Designing a minibinder against an LCCL domain-containing protein

The target is an LCCL domain-containing protein from Rhodothermales, and the sequence used here may be one domain of it.

Target sequence: MRRLSCALLLLASVAGCSSSDQAAPAVEVAQTVDATWSTDARVGREAMGRYAFVCSPNPPESDRGAIVWGSGPYTDDSSVCRAGVHAGAITYASGGRVVIEMRPGQEQYVGSVRNGVETEDYGSWGGSFAVVR

The starting binder, a 94-residue minibinder: MISLKSLIKSALMEAYEILLPEGEIVDEDEFEEYAEEGAEYLEENGVEITEEELEEILEDVKEAMKENGLKDVQDFMNPFMKTLKEFVFRKKAQ

In silico complex, binder last:
């Protein structure tokens, strides 16, 4: 009884098939961090590579003040999520996943205003990151 | 009971001496002025700092500077003040 009913229901079930939209594979990273809007890139100081940071959507205004230095690369003590907004990888409204790549330090970092985020100038700082879109 | 300024001064001098292997001796009065600046910044923002937190800040500064040359105290104090501002922001944001 179950085999005959399952055969007919399975044909109907297969005809109603669960075509799923598969997301594209995420960029491979050494670690994924559940971030706050003040979380920096210190996790990446010991091992060069890529790191993902998951940023919440719609942070309150009080969480939008974390400092960012540079315009890509950024100092590694910069807020990763706000650097992600500055670089155009995410928005405050959507939040989302920011992937960074750790880089050697720079002798100068130039601030700018991009995507509603103002970043600071700095001189020499011994560790940095780039935002990977 | 050590004042906040004295605590910061001692920590700055200790951290700076580690970064300056050439045995250069810097005017202690100069460190007192910088310690006052750091203490005033914390006080103006109503933020307290423990000895352990200060040591963590200075370890971050030393790590960030390990490939930089030190030419004078300002080369060390600029990164320190940068990191202190971040500490204050995080304390106020909880």
């Amino acid at each position: 009884m179950r085999r005959l009913s399952c055969a007919l229901l399975l044909l109907a079930s297969v005809a109603g098939c669960s075509s799923s939209d598969q997301a594209a594979p995420a960029v491979e990273v050494a670690q994924t961090v559940d971030a706050t809007w003040s979380t920096d890139a210190r996790v990446g100081r010991e091992a060069m590579g890529r790191y993902a940071f998951v940023c919440s959507p719609n942070p309150p205004e009080s969480d939008r003040g974390a400092i960012v230095w540079g315009s890509g690369p950024y100092t590694d003590d910069s807020s990763v999520c706000r650097a992600g907004v500055h670089a155009g990888a995410i928005t405050y409204a959507s939040g989302g996943r920011v992937v960074i790549e750790m880089r050697p330090g720079q002798e100068q970092y130039v601030g700018s205003v991009r995507n509603g985020v103002e970043t600071e100038d700095y001189g020499s700082w011994g560790g940095s990151f780039a935002v990977v879109r | 009971m050590i004042s906040l300024k004295s605590l910061i001064k001692s920590a700055l001098m200790e951290a700076y001496e580690i970064l300056l292997p050439e045995g250069e001796i810097v005017d202690e009065d100069e460190f007192e002025e910088y310690a006052e600046e750091g203490a005033e910044y914390l006080e103006e923002n109503g933020v307290e700092i423990t000895e352990e937190e200060l040591e963590e800040i200075l370890e971050d500064v030393k790590e960030a500077m390990k490939e930089n040359g030190l030419k004078d105290v300002q080369d060390f104090m600029n990164p320190f003040m940068k990191t202190l501002k971040e500490f204050v922001f995080r304390k106020k944001a909880q």

The site consists mostly of loops. The target offers the aromatic rings of Trp69, Tyr122 and Trp125, the negative charge of Asp77, the positive charge of Arg45, and an uncharged stretch from Gly65 to Ile67. The binder meets them with its third and fourth helices.

Every structure and every change in binding described here comes from computation, not measurement. Each variant is made from, and compared with, the best design so far, called the parent. Mutations always refer to the binder.

Problem. Is N68Q bad news for binding?

Solution. Yes, it is predicted to be bad news. In the parent, Asn68 on helix 3 hydrogen-bonds to the target's Ser124. Glutamine carries the same amide one carbon farther out, and the variant cannot be placed on the target with confidence. The position may be sensitive to reach, so Asn68 stays.

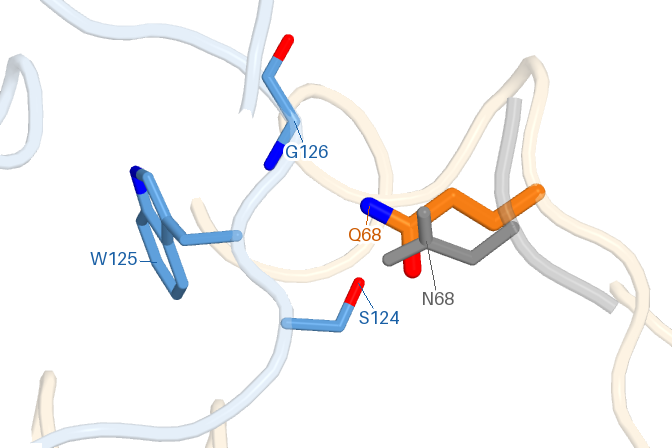
N68Q beside target Ser124, Trp125 and Gly126, with the old side chain in gray, the new one in orange and the target's residues in blue. Only one of the repeated predictions is pictured each time, with dashes for its possible hydrogen bonds; the text counts only contacts that most of the models share.

Problem. What happens to binding when the binder carries A64I+R90K?

Solution. Predicted binding deteriorates. The parent's Ala64, on helix 3, rests against target Trp125 and shares a backbone hydrogen bond with Gly126. Its Arg90, on helix 4, bonds to the backbone of target Ser38 and forms a salt bridge with Asp40. The variant has no reliable bound arrangement and is dropped, though this result cannot divide the blame between the mutations.

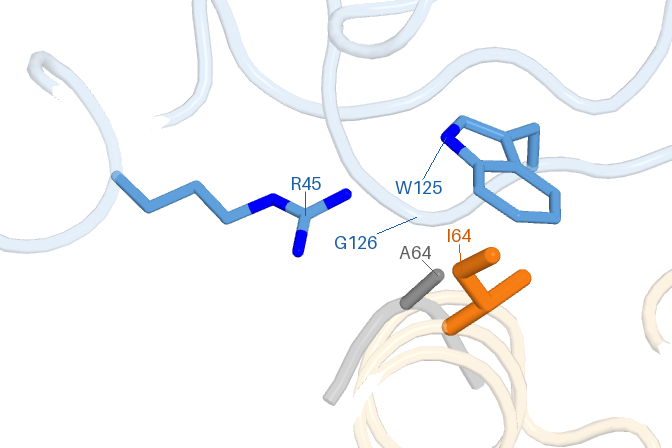
A64I laid onto the parent's pose, near target Arg45, Trp125 and Gly126.

Problem. Is the E86F variant better, worse or the same as the parent?

Solution. Worse, by prediction. Glu86 on helix 4 lies against target Trp69 and Asp77, bringing two negative charges close. Phenylalanine removes that repulsion, yet no convincing complex emerges. A purely nonpolar ring may be a poor neighbor for the target's carboxylate, and the parent stands.

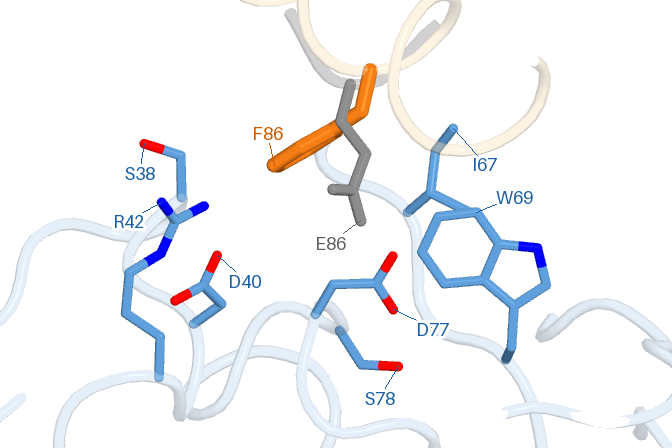
E86F among target residues including Ile67, Trp69 and Asp77.

Problem. What is the expected outcome of F89L relative to the parent?

Solution. Binding is expected to be impaired. Phe89 on helix 4 covers target Gly65 and Ala66, small residues that can let a flat ring approach the backbone. With leucine, the binder's placement becomes uncertain. Both side chains are hydrophobic, so the ring's shape or area probably matters, and Phe89 is retained.

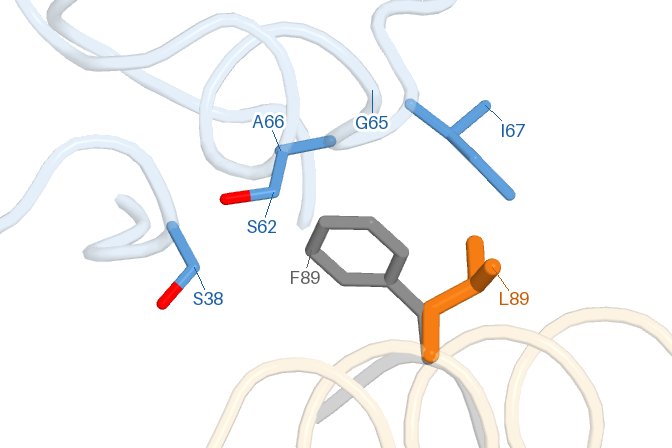
F89L laid onto the parent's pose, by target Gly65, Ala66 and Ile67.

Problem. Does K82H compromise binding?

Solution. Yes, modelled binding is compromised. Lys82 on helix 4 lies among target Trp69, Tyr122 and Trp125, hydrogen-bonds to Thr75 and forms a salt bridge with Asp77. Histidine is shorter and mostly neutral, so it presumably cannot both span the rings and pair with the acid. The variant yields no dependable pose and is set aside.

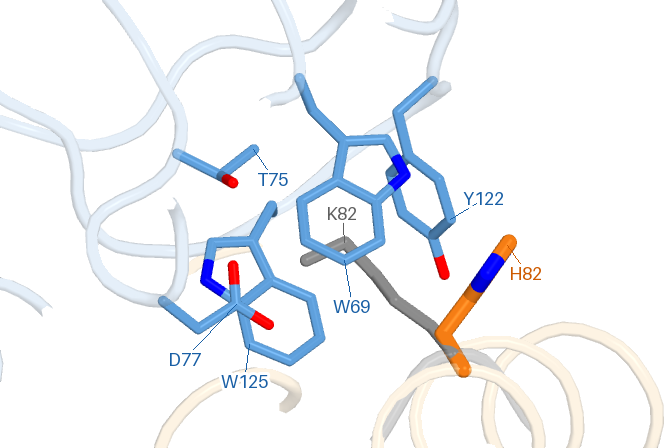
K82H laid onto the parent's pose, with target Trp69, Thr75, Asp77, Tyr122 and Trp125.

Problem. What is the verdict on N78L: tighter, looser or the same binding?

Solution. About the same, as computed. Asn78 on helix 4 hydrogen-bonds to target Tyr122 through its backbone, and leucine keeps that bond, which may explain the tolerance. Elsewhere, the binder's Asp60 comes near the like charge of target Asp77. With no clear gain, the parent is kept.

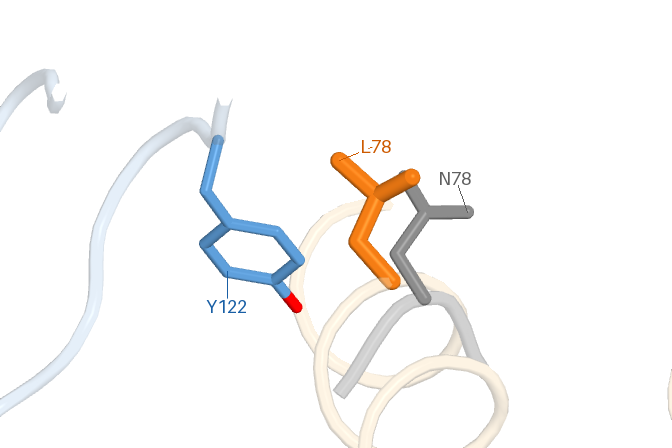
N78L next to target Tyr122.

Problem. Is R90K on its own bad news for the binder?

Solution. Yes, the prediction is weaker binding. Lysine preserves the charge on helix 4, but the variant finds no trustworthy position on the target. Arginine's broad guanidinium group may be what lets it engage both the backbone of target Ser38 and the side chain of Asp40. Arg90 stays, and the earlier double mutation says little about A64I, since R90K alone is enough to do harm.

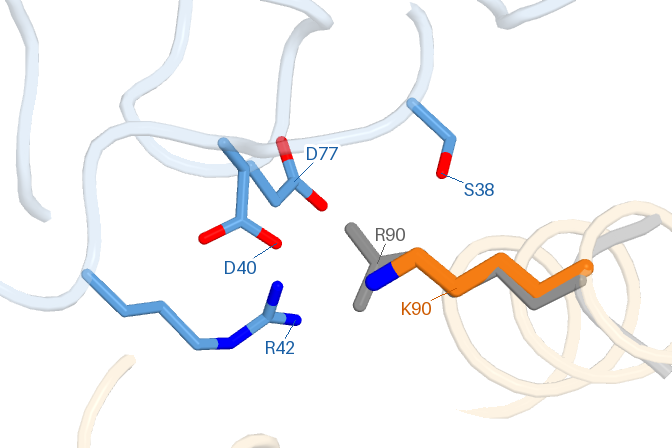
R90K laid onto the parent's pose, near target Ser38, Asp40, Arg42 and Asp77.

Problem. What happens to binding with A64K?

Solution. It is predicted to deteriorate. The small Ala64 sits against target Trp125, with helix 3 close enough to bond to the backbone of target Gly126. A long, charged lysine may obstruct that approach or be repelled by target Arg45, although the modelled complex is too uncertain to tell. Alanine remains.

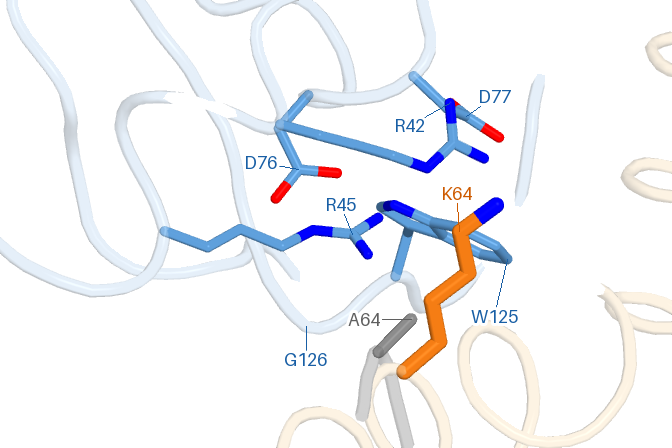
A64K laid onto the parent's pose, with target residues including Arg45, Trp125 and Gly126.

Problem. Does the P79A variant bind better than the parent, worse or the same?

Solution. Far better, according to the prediction. Pro79 on helix 4 leans on target Trp125, whereas Ala79 makes a backbone hydrogen bond to target Tyr122. The binder shifts, and its Asn68 now lies against target Trp125 and hydrogen-bonds to Arg45 and the Gly126 backbone. In exchange, binder Asp60 loses its salt bridges to target Arg42 and Arg45, and binder Ala64 loses its backbone bond to Gly126.

Proline has no amide hydrogen and its ring restricts the backbone, so replacing it plausibly lets the helix settle into a better fit, even at the cost of salt bridges. This variant becomes the parent.

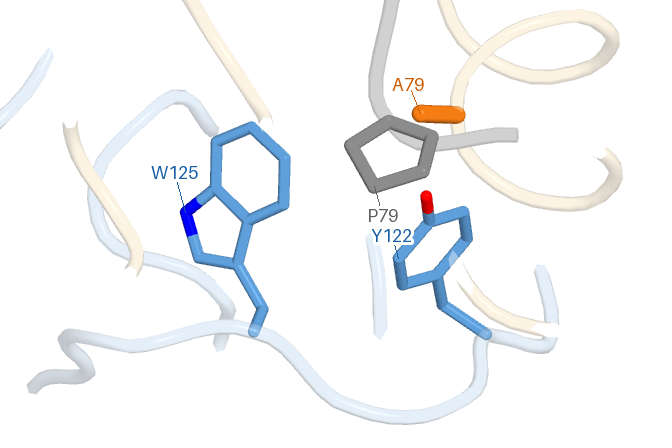
P79A beside target Tyr122 and Trp125.

Problem. What outcome is expected for E86A relative to this parent?

Solution. Predicted binding is impaired. In the shifted pose, Glu86 touches target Ile67 and hydrogen-bonds to that residue's backbone and to Trp69. Alanine only grazes Ile67. It seems to lack the length and polar tip that are useful here, and it is not adopted.

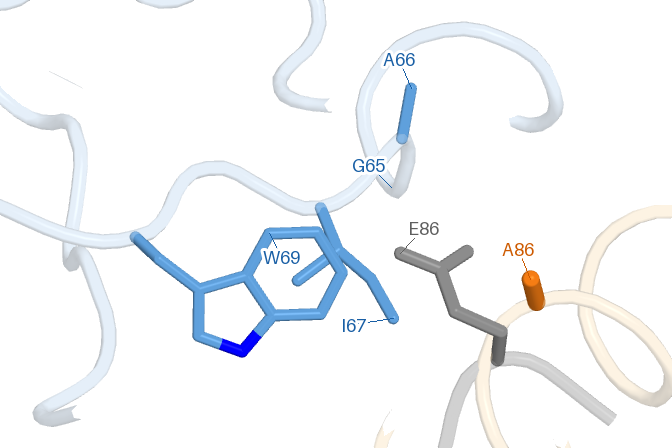
E86A near target Gly65, Ala66, Ile67 and Trp69.

Problem. Is binding compromised by E30I?

Solution. No, it is predicted to strengthen. Position 30 is on helix 2, where neither glutamate nor isoleucine makes lasting contact with the target, so the contacts do not explain the gain. E30I is carried forward with P79A in the new parent.

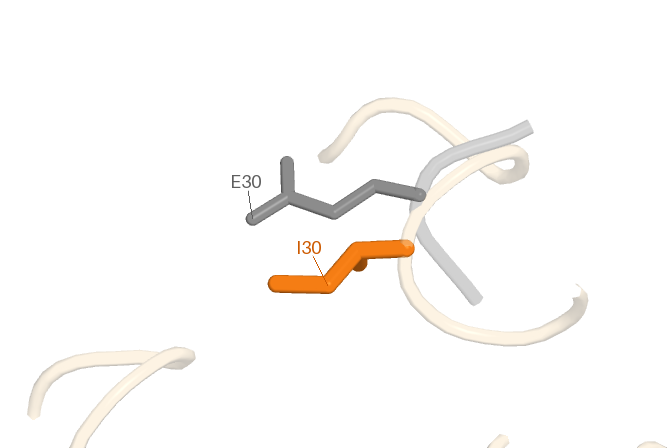
E30I, with no target residue close enough to be drawn.

Problem. Does K82M make binding tighter, looser or the same?

Solution. Much looser, as modelled. Lys82 still runs between target Trp69, Tyr122 and Trp125 and pairs with Asp77. Methionine offers a similarly long, flexible chain without the charge, and no credible docking results. Together with K82H, this suggests that the positive charge is central, serving the salt bridge and perhaps attracting the aromatic faces too. Lys82 stays.

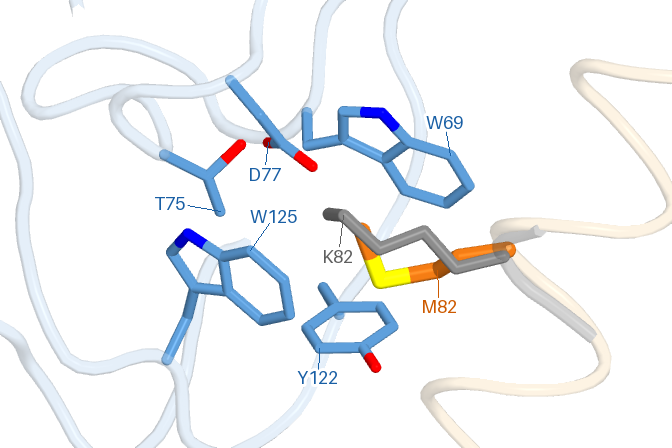
K82M laid onto the parent's pose, among target Trp69, Thr75, Asp77, Tyr122 and Trp125.

Problem. Would N68L be bad news for binding?

Solution. Yes, very bad news in the prediction. Leucine still touches target Arg45, Trp125 and Gly126, but it cannot make Asn68's hydrogen bonds to Arg45 and the Gly126 backbone. On helix 4, Asn78 stops nestling against target Tyr122 and Ala79 loses its bond to it.

New contacts, including a salt bridge from binder Glu67 to target Arg45 and packing of binder Ala79 against Trp125, fail to compensate. Filling the space is apparently no substitute for the amide's bonds, and the variant is discarded.

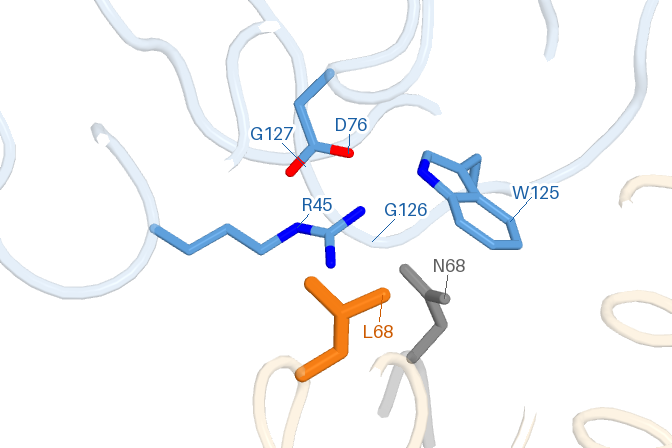
N68L with target residues including Arg45, Trp125 and Gly126.

Problem. What becomes of binding when the binder carries N68P?

Solution. It is expected to deteriorate. Proline merely brushes target Gly126 and makes none of asparagine's hydrogen bonds, the likely cause of the decline. The binder moves, bringing its Glu67 onto target Gly126 and its Lys82 onto Thr75. Meanwhile, Glu67 gives up its backbone bond to target Arg45, and binder Asn78 its packing against Tyr122. Asn68 is kept.

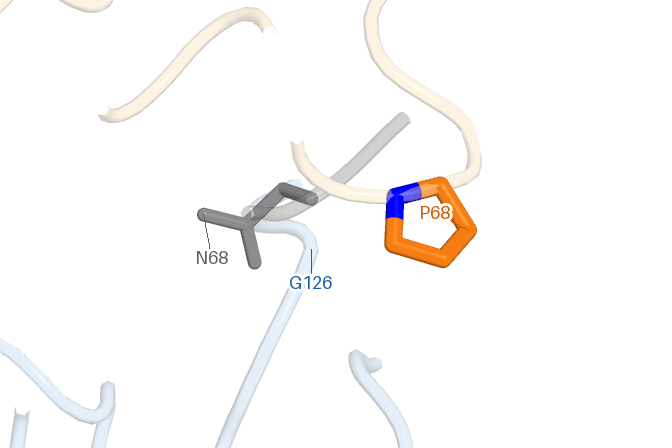
N68P by target Gly126, with the old binder laid onto the new pose.

Problem. Is A64V+F89A better, worse or the same as the parent?

Solution. Far worse in predicted binding. Val64 keeps alanine's contact with target Trp125, while Ala89 only skims the Gly65 to Ile67 stretch where the ring sits in the parent. The pose changes, binder Glu67 and Asn68 lose their bonds to target Arg45, and Asn68 leaves Trp125. The missing ring, the added bulk at position 64 or both could be responsible. Neither mutation goes forward.

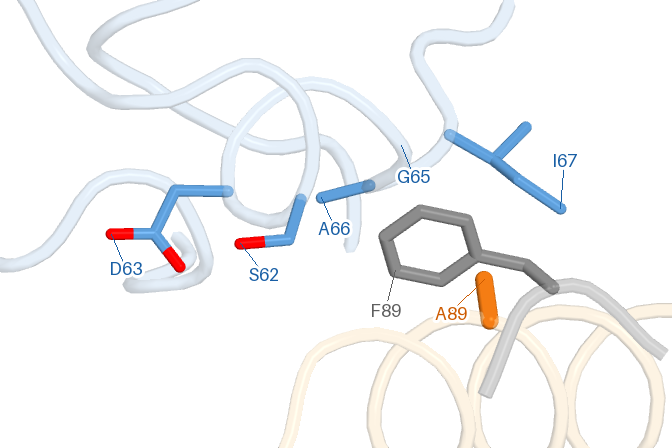
F89A near target Ser62, Asp63, Gly65, Ala66 and Ile67.

Problem. How is E86N expected to compare with the parent?

Solution. Computed binding is impaired. In the current parent, Glu86 rests on target Ile67 near the like charge of Asp77. Asparagine keeps the Ile67 contact, adds a hydrogen bond to its backbone and removes the repulsion. Binder Lys82 also gains a bond to target Thr75, and binder Phe89 reaches target Arg64. These seemingly favorable contacts leave the loss unexplained, and the parent stands.

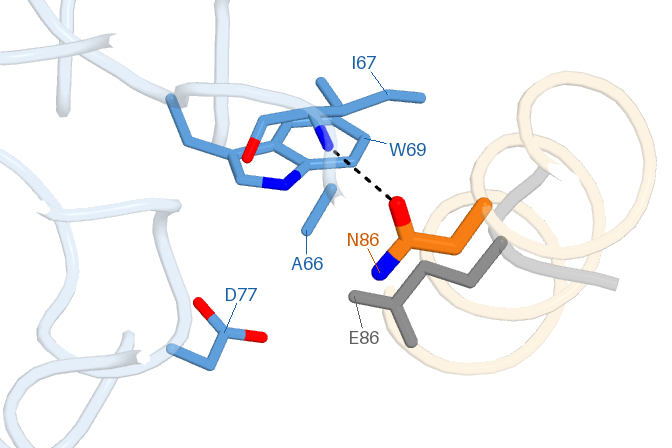
E86N beside target Ala66, Ile67, Trp69 and Asp77.

Problem. Does E67M+F89I compromise binding?

Solution. Yes, it is predicted to. On helix 3, Met67 preserves glutamate's backbone hydrogen bond to target Arg45. On helix 4, Ile89 touches target Gly65 and Ile67, where phenylalanine covers Gly65 and Ala66. The result fits the preference for a ring suggested by F89L, but removing an acid near Arg45 could also contribute. Both mutations are dropped.

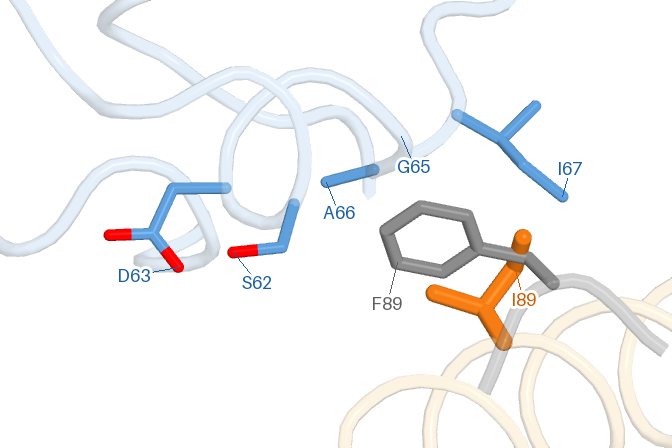
F89I with target Ser62, Asp63, Gly65, Ala66 and Ile67.

Problem. What is the verdict on E86Y+F89Y: tighter, looser or the same?

Solution. Tighter, by prediction. Tyr86 keeps the contact with target Ile67 and replaces the like-charge encounter at Asp77 with packing and hydrogen bonds to its side chain and backbone. Tyr89 covers target Gly65 and Ala66 as phenylalanine does, and binder Lys82 now also presses against Asp77.

The new bonds offer a plausible reason, though neither mutation is tested alone. E86F lacks the hydroxyl, but it comes from a different parent, which limits that comparison. Both tyrosines pass into the new parent.

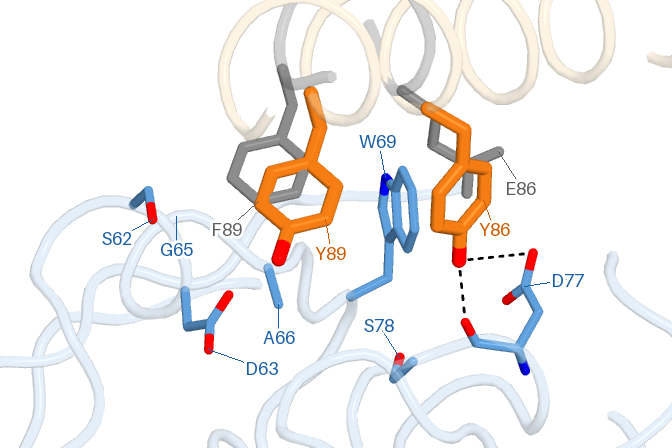
E86Y+F89Y among target residues including Gly65, Ala66, Trp69 and Asp77.

Problem. Is Y86K bad news for binding?

Solution. No, it is predicted to be neither good nor bad. Lysine trades tyrosine's contacts for a salt bridge with target Asp77 and packing against Trp69. Binder Lys85 gains contact with target Ile67 and Glu120, and binder Lys82 bonds to Thr75. A hydroxyl and a positive charge appear to be comparable ways of partnering Asp77. The parent keeps Tyr86.

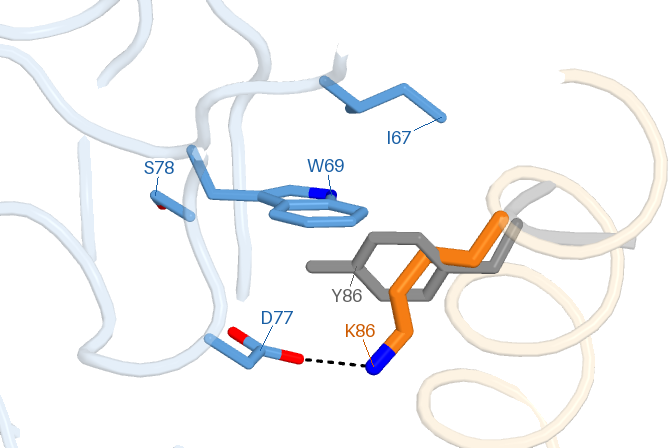
Y86K beside target Ile67, Trp69, Asp77 and Ser78.

The best design overall is E30I+P79A+E86Y+F89Y. It is predicted to bind far better than the starting binder, and its interface is modelled with confidence.

Final sequence: MISLKSLIKSALMEAYEILLPEGEIVDEDIFEEYAEEGAEYLEENGVEITEEELEEILEDVKEAMKENGLKDVQDFMNAFMKTLKYFVYRKKAQ

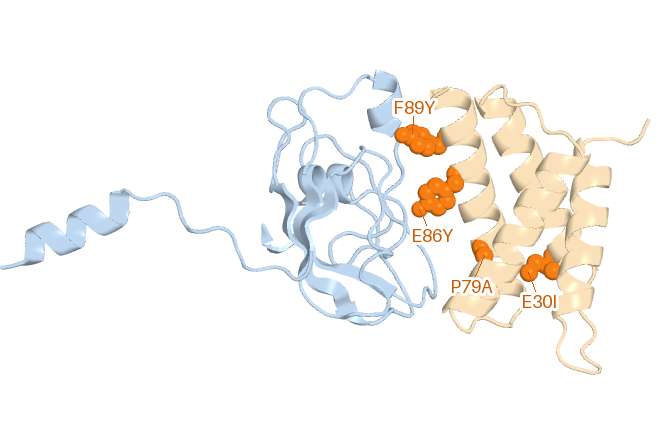
The whole final complex, with the target in pale blue, the binder in pale orange and the side chains that differ from the start as orange spheres.

The predictions favor an interface built around the binder's Lys82, whose long, positively charged side chain lies among target Trp69, Tyr122 and Trp125 and pairs with Asp77. On helix 3 they favor Asn68, a short amide that bonds to target Arg45 and the Gly126 backbone, and alanine at position 64 against Trp125. Alanine at binder position 79 brings the largest predicted gain, with its backbone and that of position 78 bonding to target Tyr122.

Farther along helix 4, the predictions favor a long side chain at position 86 that can partner target Asp77, either tyrosine or lysine, and an aromatic ring at 89 over target Gly65 and Ala66. Supporting contacts run from the backbone of binder Glu67 to target Arg45, from binder Leu70 to Ser124 and Trp125, and from binder Lys85 to Glu120. Arginine is preferred to lysine at binder position 90 in the starting pose, although it is outside the final interface, and isoleucine at 30 helps without steady contact.

In the binder, the predictions argue against removing the charge at 82, exchanging Asn68 for a longer or nonpolar residue, putting lysine at 64, keeping proline at 79, using a short or purely nonpolar side chain at 86, and giving up the ring at 89.